Side chains at the interface of a minibinder and an archaeal ATPase

Our target is an AAA+ ATPase domain-containing protein from a Nitrososphaerales archaeon.

Target sequence: MPRLQIKDLFGKRVVITGEVGTGKTRLLSKLIDEAALAYDSKVAVLDLAPEVQINPNTTVGASVKTYCKHLNQVNYLRPKVIYAPRVQGRNKEEVLNLASKNASTIEPLLVSLTSTPPDILFIDDLTIYLQAGKIDLLTTLISKVRTFIATAYKGKVLLDDKGSGLSELEDNMLKYLLNDSKLNILEVPL

Starting minibinder: MRMRPWSRKGGFSEPLVEFIIKIPVSEYLKNFEELLGVKVVYNPKEKAYEAYRDGELQRVIKAEPA

This is the structural model for those sequences.
């Protein structure tokens, strides 16, 4: 089993993909802690993971705050509200509206990060922005960052989008990002 | 500077995100215009910056000393 360490990821762009519960956030948190202790690196963490309960036994979007021990040593950014549109939307219109609200909330943070790029950028969970976000803003930011590491949902458990088309759009945007020949993103499926 | 952007879509405004910038507000807003394809104007009555696309208000941003 390959073991990811931050020292092997410097200068690279990585997206960790997988289903809910496969350990994406835990792995990202390990890498964040390693990066936070790295000498003289400016580290930013964009925490977009919704923390909602989809049924009594399943919680979506565990936060890096749960696992990280050195988060106080990085530029940690999280919107006050992040929705889980497929879970919290009651119909297709609400699903799309919640995704749009997420994108609108996140965009000013992406502009801030693009204006003052870190050495290492972590995003958990990239998929939340991909649902309704402006992909050019995201790719511009990634291009300005030497080391980029993010998580993204790729699975079947959360595909019910109430007829909105959000799940197909999200998947297409992830594929578009992962196939960008200029960014050379390495997918790490869990 | 503390930045508090929100959307007026849905008829109710509230800040959905807060963050600190360490560059001049004018520089941040210029970048905002360029990256998002909007025009930002200051509204002195609301003491807020308003971002428009095609004449439609997209976002309101308040900037305060941190």
């Amino acid at each position: 089993m390959p073991r990811l360490q931050i020292k092997d990821l410097f200068g690279k762009r990585v997206v960790i993909t997988g289903e809910v519960g496969t350990g994406k956030t835990r792995l990202l948190s390990k890498l964040i802690d390693e990066a936070a202790l790295a000498y003289d690196s400016k580290v930013a963490v964009l925490d977009l993971a919704p923390e909602v309960q989809i049924n009594p036994n399943t919680t979506v979007g565990a936060s890096v705050k749960t696992y990280c021990k050195h988060l106080n040593q990085v530029n940690y950014l999280r919107p006050k509200v992040i929705y889980a549109p497929r879970v919290q939307g009651r119909n297709k219109e609400e699903v799309l509206n919640l995704a749009s609200k997420n994108a609108s909330t996140i965009e000013p943070l992406l502009v801030s990060l693009t204006s003052t790029p870190p050495d290492i950028l972590f995003i958990d969970d990239l998929t939340i922005y991909l649902q309704a976000g402006k992909i050019d803003l995201l790719t511009t930011l990634i291009s300005k960052v030497r080391t980029f590491i993010a998580t993204a949902y790729k699975g079947k458990v959360l595909l019910d989008d109430k007829g909105s088309g959000l799940s197909e759009l999200e998947d297409n945007m992830l594929k578009y990002l992962l196939n960008d020949s200029k960014l050379n993103i390495l997918e790490v499926p869990l | 500077m503390r930045m508090r952007p929100w959307s007026r879509k849905g008829g109710f405004s509230e800040p959905l995100v807060e963050f600190i910038i360490k560059i001049p507000v004018s520089e941040y807003l210029k970048n905002f215009e360029e990256l998002l394809g909007v025009k930002v104007v200051y509204n002195p009555k609301e003491k807020a910056y308003e971002a428009y696309r095609d004449g439609e208000l997209q976002r309101v941003i308040k900037a305060e000393p941190a």

Every structure and every change in binding we discuss is a prediction, with none of it measured.

We begin with a mutant carrying two binder substitutions, S to T at position 7 and R to M at position 59. It seems from the prediction to bind the target more strongly than the starting design. Position 7, in the binder's first strand, has no lasting contact with the target as either residue. In the fifth strand, R59 forms a salt bridge with target E107, hydrogen bonds to the backbone of S104 and rests against S104 and P108. M59 keeps only the packing against P108, so the contacts do not explain the gain, and we cannot say which substitution is responsible. Both are carried forward, and this mutant becomes our incumbent, the best design so far.

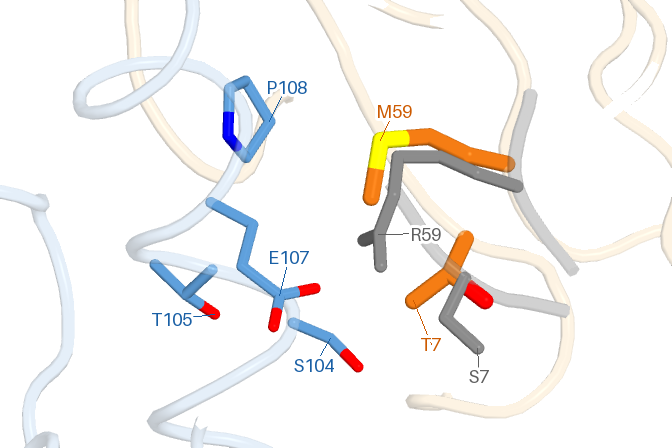
R to M at position 59 and S to T at position 7, with target S104, T105, E107 and P108; old side chains are gray, new ones orange and target residues blue. These views use one predicted model apiece and draw its polar contacts as dashes; the text follows the consensus of the predictions, so the two can differ.

Next come I to T at position 23 and F to I at position 32. Engineered into the incumbent, they loosen predicted binding. Binder I23, in a loop, only grazes target S115 and T116, and threonine grazes just T116. In the binder's first helix, F32 lies against target P108 and V111, whereas isoleucine reaches only V111. A shorter, branched side chain may cover this nonpolar patch less well, although the two substitutions are not separated. We keep neither.

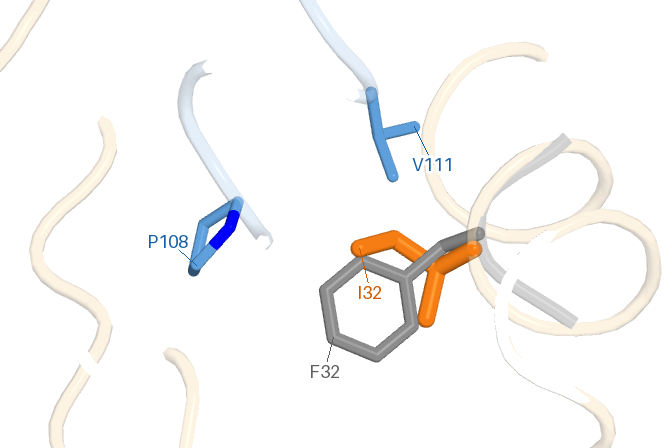
F to I at position 32, with target P108 and V111.

Now take Y to L at position 28, in the same binder helix. This change is predicted to hurt binding badly. Y28 hydrogen bonds to the backbone of target P108 and packs against V111 and S112. Leucine has no hydroxyl to make that bond, and it merely brushes V111, S112 and S115. Since this substitution comes alone, we can infer that tyrosine matters here, probably for both its ring and its polar tip. Y28 stays.

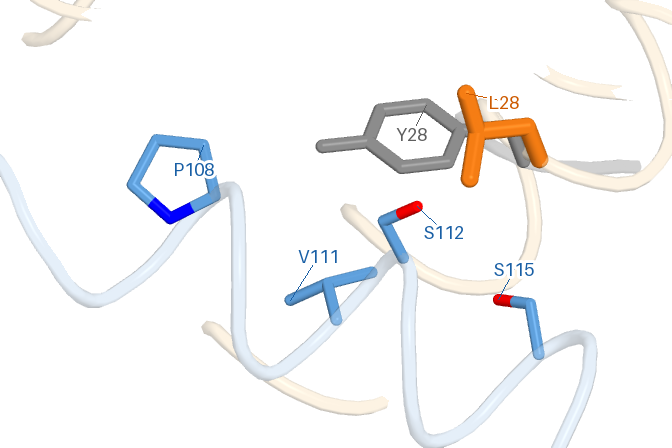
Y to L at position 28, with target P108, V111, S112 and S115.

With L to A at position 16 and M to F at position 59 introduced, the computed affinity falls sharply. In the incumbent, the binder's loop residue L16 makes a backbone-to-backbone hydrogen bond with target K80 and leans on T105, while M59 sits against P108. The mutant cannot be placed on the target with confidence, so we have no new contacts to read. Alanine may offer too little surface, or a rigid ring may fit poorly where flexible methionine sits. We discard the pair.

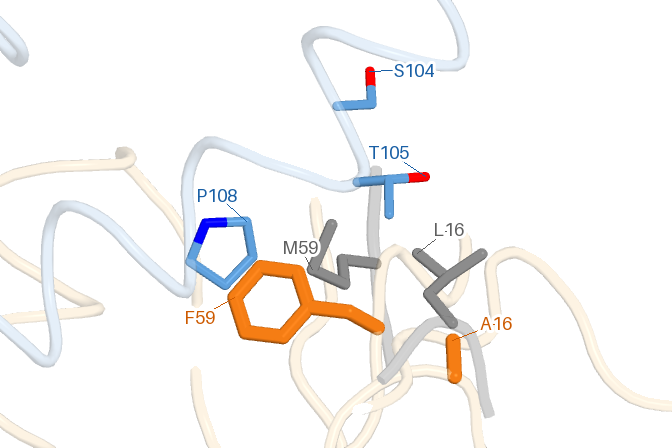
L to A at position 16 and M to F at position 59, with target S104, T105 and P108.

The mutant with W to Y at position 6 and L to N at position 16 gives a predicted gain in affinity. Neither aromatic residue at position 6, in the first strand, holds a steady contact with the target. N16 retains leucine's backbone bond to target K80 and its packing on T105. It adds hydrogen bonds to the backbones of K80 and V81 and to T105, and it also packs against V81. An amide can both donate and accept hydrogen bonds, which plausibly suits this meeting of a target loop and helix, though the substitution at position 6 may contribute too. Both enter the new incumbent.

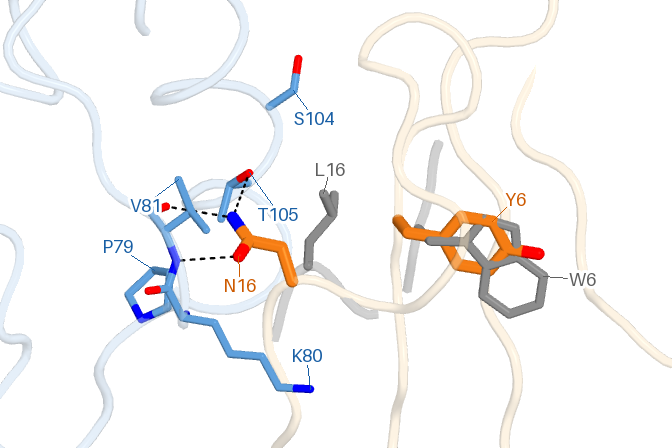
L to N at position 16 and W to Y at position 6, with target P79, K80, V81, S104 and T105.

Consider N to D at position 16 together with L to N at position 35. For binding to the target, the pair is predicted to be harmful. Aspartate has nearly the shape of asparagine, but its charged side chain cannot donate a hydrogen bond, and only the backbone link to target K80 survives. In the binder's first helix, L35 nestles against target V111, T114 and L137, whereas polar N35 touches only L137. Either loss could account for the result, and the incumbent stands.

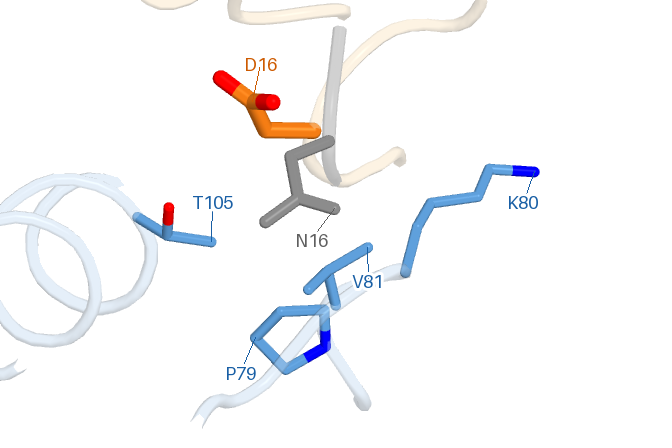
N to D at position 16, with target P79, K80, V81 and T105.

We turn to I to M at position 21 and Y to S at position 28. The modelled mutant appears to bind far less strongly than the incumbent, and no reliable binding arrangement emerges. Binder I21, in the second strand, has only a glancing contact with target S112. Serine at position 28 has a hydroxyl, but is probably much too short to reach the P108 backbone as tyrosine does. That reading agrees with the leucine mutant, although we cannot exclude a cost from M21. Neither is retained.

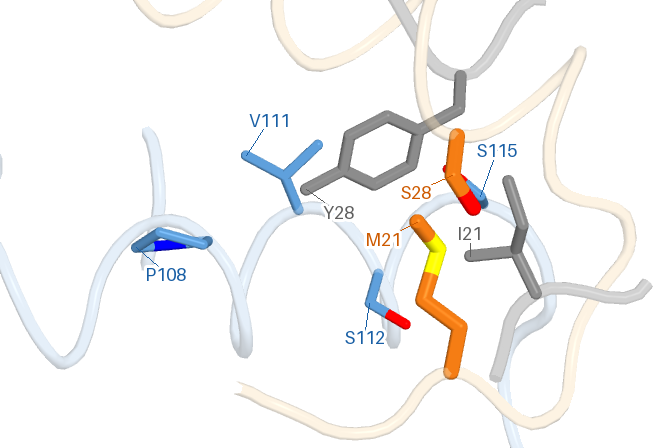
Y to S at position 28 and I to M at position 21, with target P108, V111, S112 and S115.

What about N to F at position 16? Built into the incumbent, it leaves predicted binding about the same. Phenylalanine keeps the backbone bond to target K80 but gives up the amide's hydrogen bonds and the contact with V81. Its ring lies against T105 and P108, and the neighboring binder residue P15 gains a backbone hydrogen bond to K80. These new contacts may offset the lost ones, so quite different chemistries seem workable here. With no clear gain, we stay with N16.

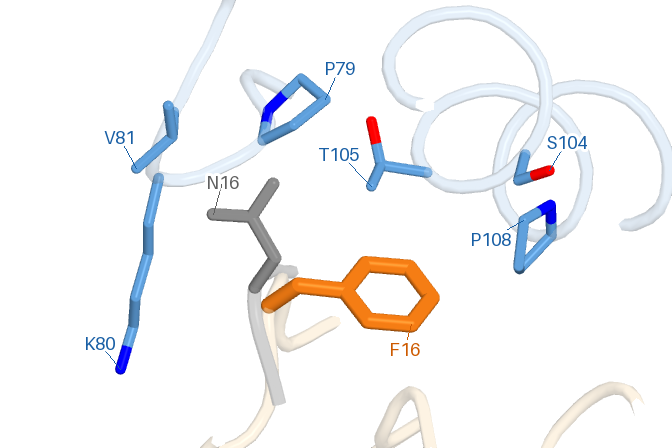
N to F at position 16, with target P79, K80, V81, S104, T105 and P108.

Our next mutant combines F to S at position 19 with L to F at position 36. These changes are expected to hurt binding severely. From the binder's second strand, F19 covers target P108, L109 and S112, while L36, in the first helix, meets E107 and V111. The prediction finds no convincing placement for the mutant, so any explanation is tentative. Serine would remove a broad nonpolar surface, and phenylalanine at position 36 might crowd its neighbors. We leave both behind.

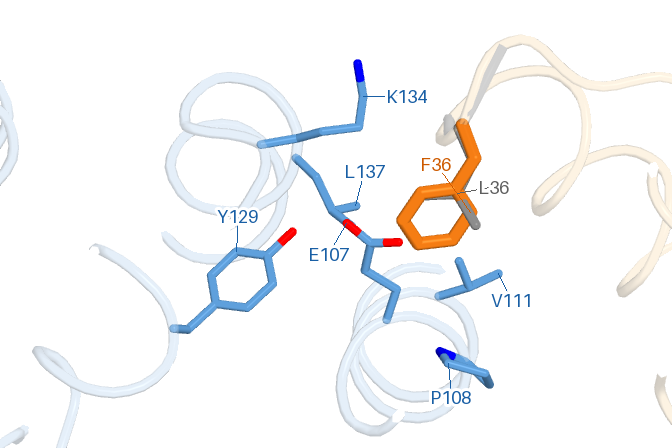
L to F at position 36, with the mutant laid onto the incumbent's pose beside target E107, P108, V111, Y129, K134 and L137.

With F to H at position 19 and F to M at position 32 in place, the modelled affinity drops. Binder H19 still touches target L109 but loses P108 and S112. M32 loses P108 as well and hardly reaches V111. Both phenylalanines thus give up their hold on the same target proline, a residue whose ring often packs well against aromatic faces. That is a reasonable explanation, though we cannot divide the cost between them. The incumbent is unchanged.

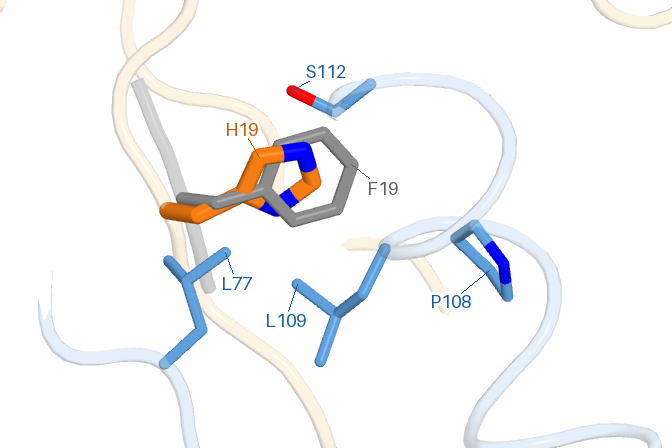
F to H at position 19, with target L77, P108, L109 and S112.

Now to a binder loop, and K to L at position 9. Here the predicted result is a gain in affinity. K9 makes no persistent contact with the target, while L9 settles against S100 and K101 on a target helix. Leucine can pack against the hydrocarbon part of a lysine side chain, and the substitution also removes a positive charge near K101. Either effect may help, and the gain belongs to this substitution alone. We carry L9 into the incumbent.

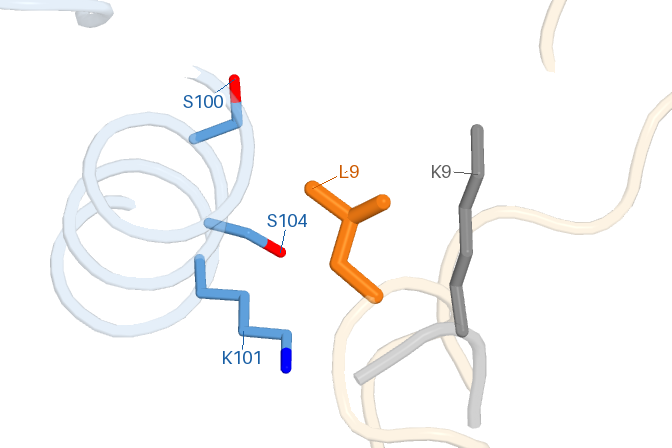
K to L at position 9, with target S100, K101 and S104.

Then we have P to I at position 15 with F to W at position 32. For binding, this combination is computed to be very harmful. The binder's loop residue P15 lightly touches target K80, and isoleucine makes no stable contact. W32 still packs against P108 and V111, but things shift elsewhere. Binder M59 gains a contact with target S104, L9 loses S100, and N16 loses its extra hydrogen bonds to the K80 and V81 backbones. Removing proline may relax the loop, or the larger ring may displace the binder. Neither substitution is kept.

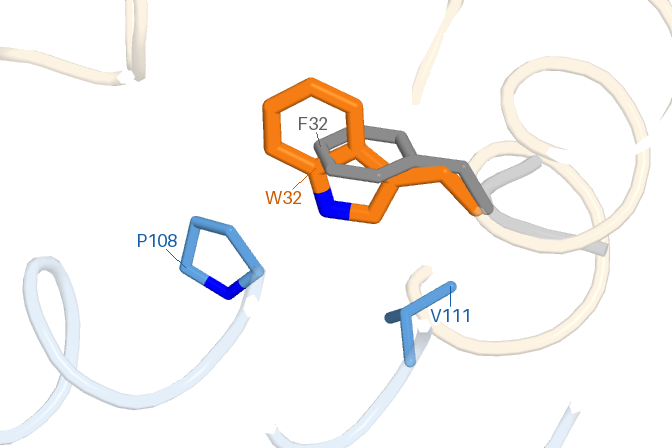
F to W at position 32, with target P108 and V111.

Here is L to I at position 35, on its own. It seems, in the model, to bind less strongly than the incumbent. Isoleucine touches the same target residues as leucine, V111, T114 and L137, while binder N16 loses its extra hydrogen bond to the K80 backbone. The local contacts do not explain the loss. Branching next to the backbone may suit the helix less well or alter how the binder sits. We retain L35.

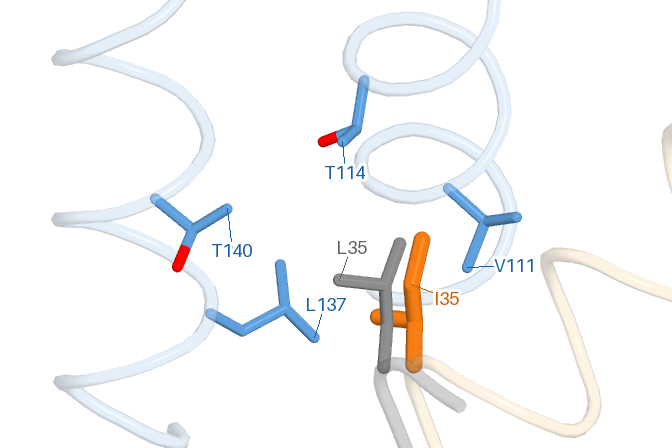
L to I at position 35, with target V111, T114, L137 and T140.

Another mutant pairs L to F at position 35 with R to G at position 53. Introduced into the incumbent, these weaken predicted binding. F35 again meets target V111, T114 and L137. Binder R53, in the fourth strand, lies near the similarly charged target K134, and glycine removes that proximity. We might expect this to help, so the contacts leave the outcome unexplained. The ring may fit less well than leucine, or glycine may destabilize the strand. Both are dropped.

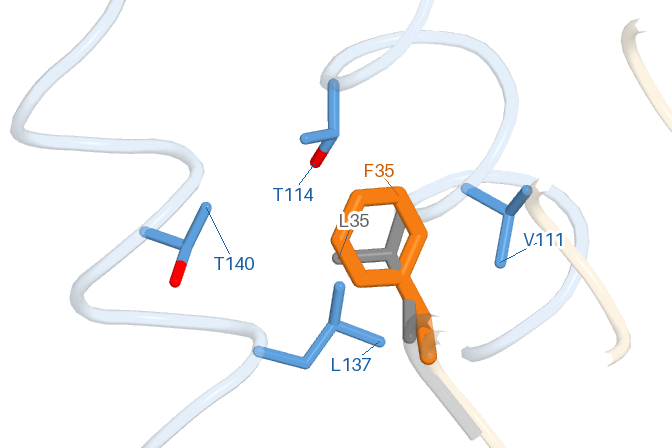
L to F at position 35, with target V111, T114, L137 and T140.

We return to the binder loop with N to W at position 16. This change is predicted to hurt binding. Tryptophan preserves the backbone bond to target K80 and packs against V81, Y83 and T105, but the amide's hydrogen bonds disappear and binder V17 loses its contact with T105. Since phenylalanine is tolerated, losing the amide is unlikely to be the whole story. The larger ring may disturb its neighbor without supplying the compensating contacts we see with F16. N16 stays.

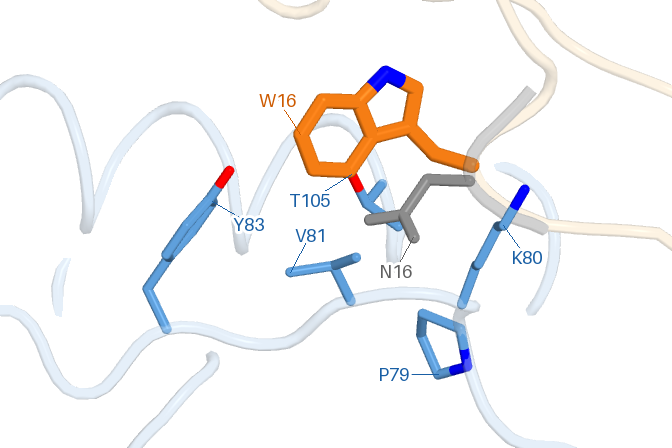
N to W at position 16, with target P79, K80, V81, Y83 and T105.

The best design overall is therefore the incumbent that carries W to Y at position 6, S to T at position 7, K to L at position 9, L to N at position 16 and R to M at position 59. It is predicted to bind far better than the starting design, and its interface is modelled with confidence.

Final minibinder: MRMRPYTRLGGFSEPNVEFIIKIPVSEYLKNFEELLGVKVVYNPKEKAYEAYRDGELQMVIKAEPA

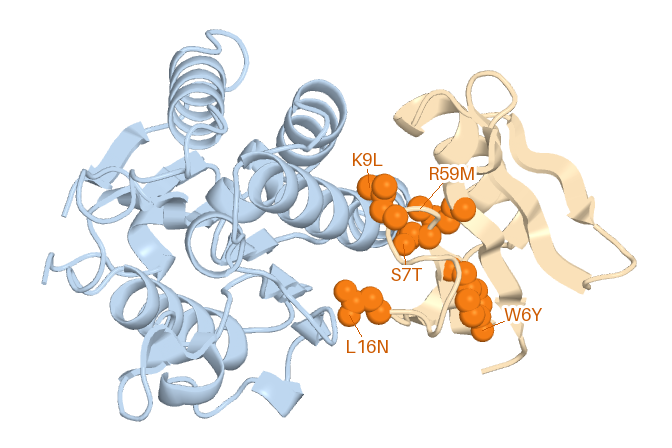
The whole final complex, with the target pale blue, the binder pale orange and the side chains that differ from the start as orange spheres.

So what does this target want? The predictions favor a binder that covers the helical surface around target P108, L109, V111 and S112 with aromatic and aliphatic side chains. The clearest preference is for tyrosine at binder position 28, which both packs and hydrogen bonds to the backbone of P108. They also favor keeping F19 and F32, although those are only changed in pairs of substitutions, and leucine at position 35 against target V111, T114 and L137. Binder P5, V17 and L36 add packing, and N31 hydrogen bonds to target S115, but their individual worth is untested.

At the edges, the predictions favor leucine at position 9 against target S100 and K101, and a residue at position 16 that holds the backbone bond to K80, either asparagine with its added hydrogen bonds or phenylalanine with its packing. Methionine serves at position 59 without a salt bridge to E107. What they advise against is shortening Y28, putting isoleucine at position 35 or tryptophan at position 16, and, more tentatively, making the nonpolar center smaller, bulkier or more polar.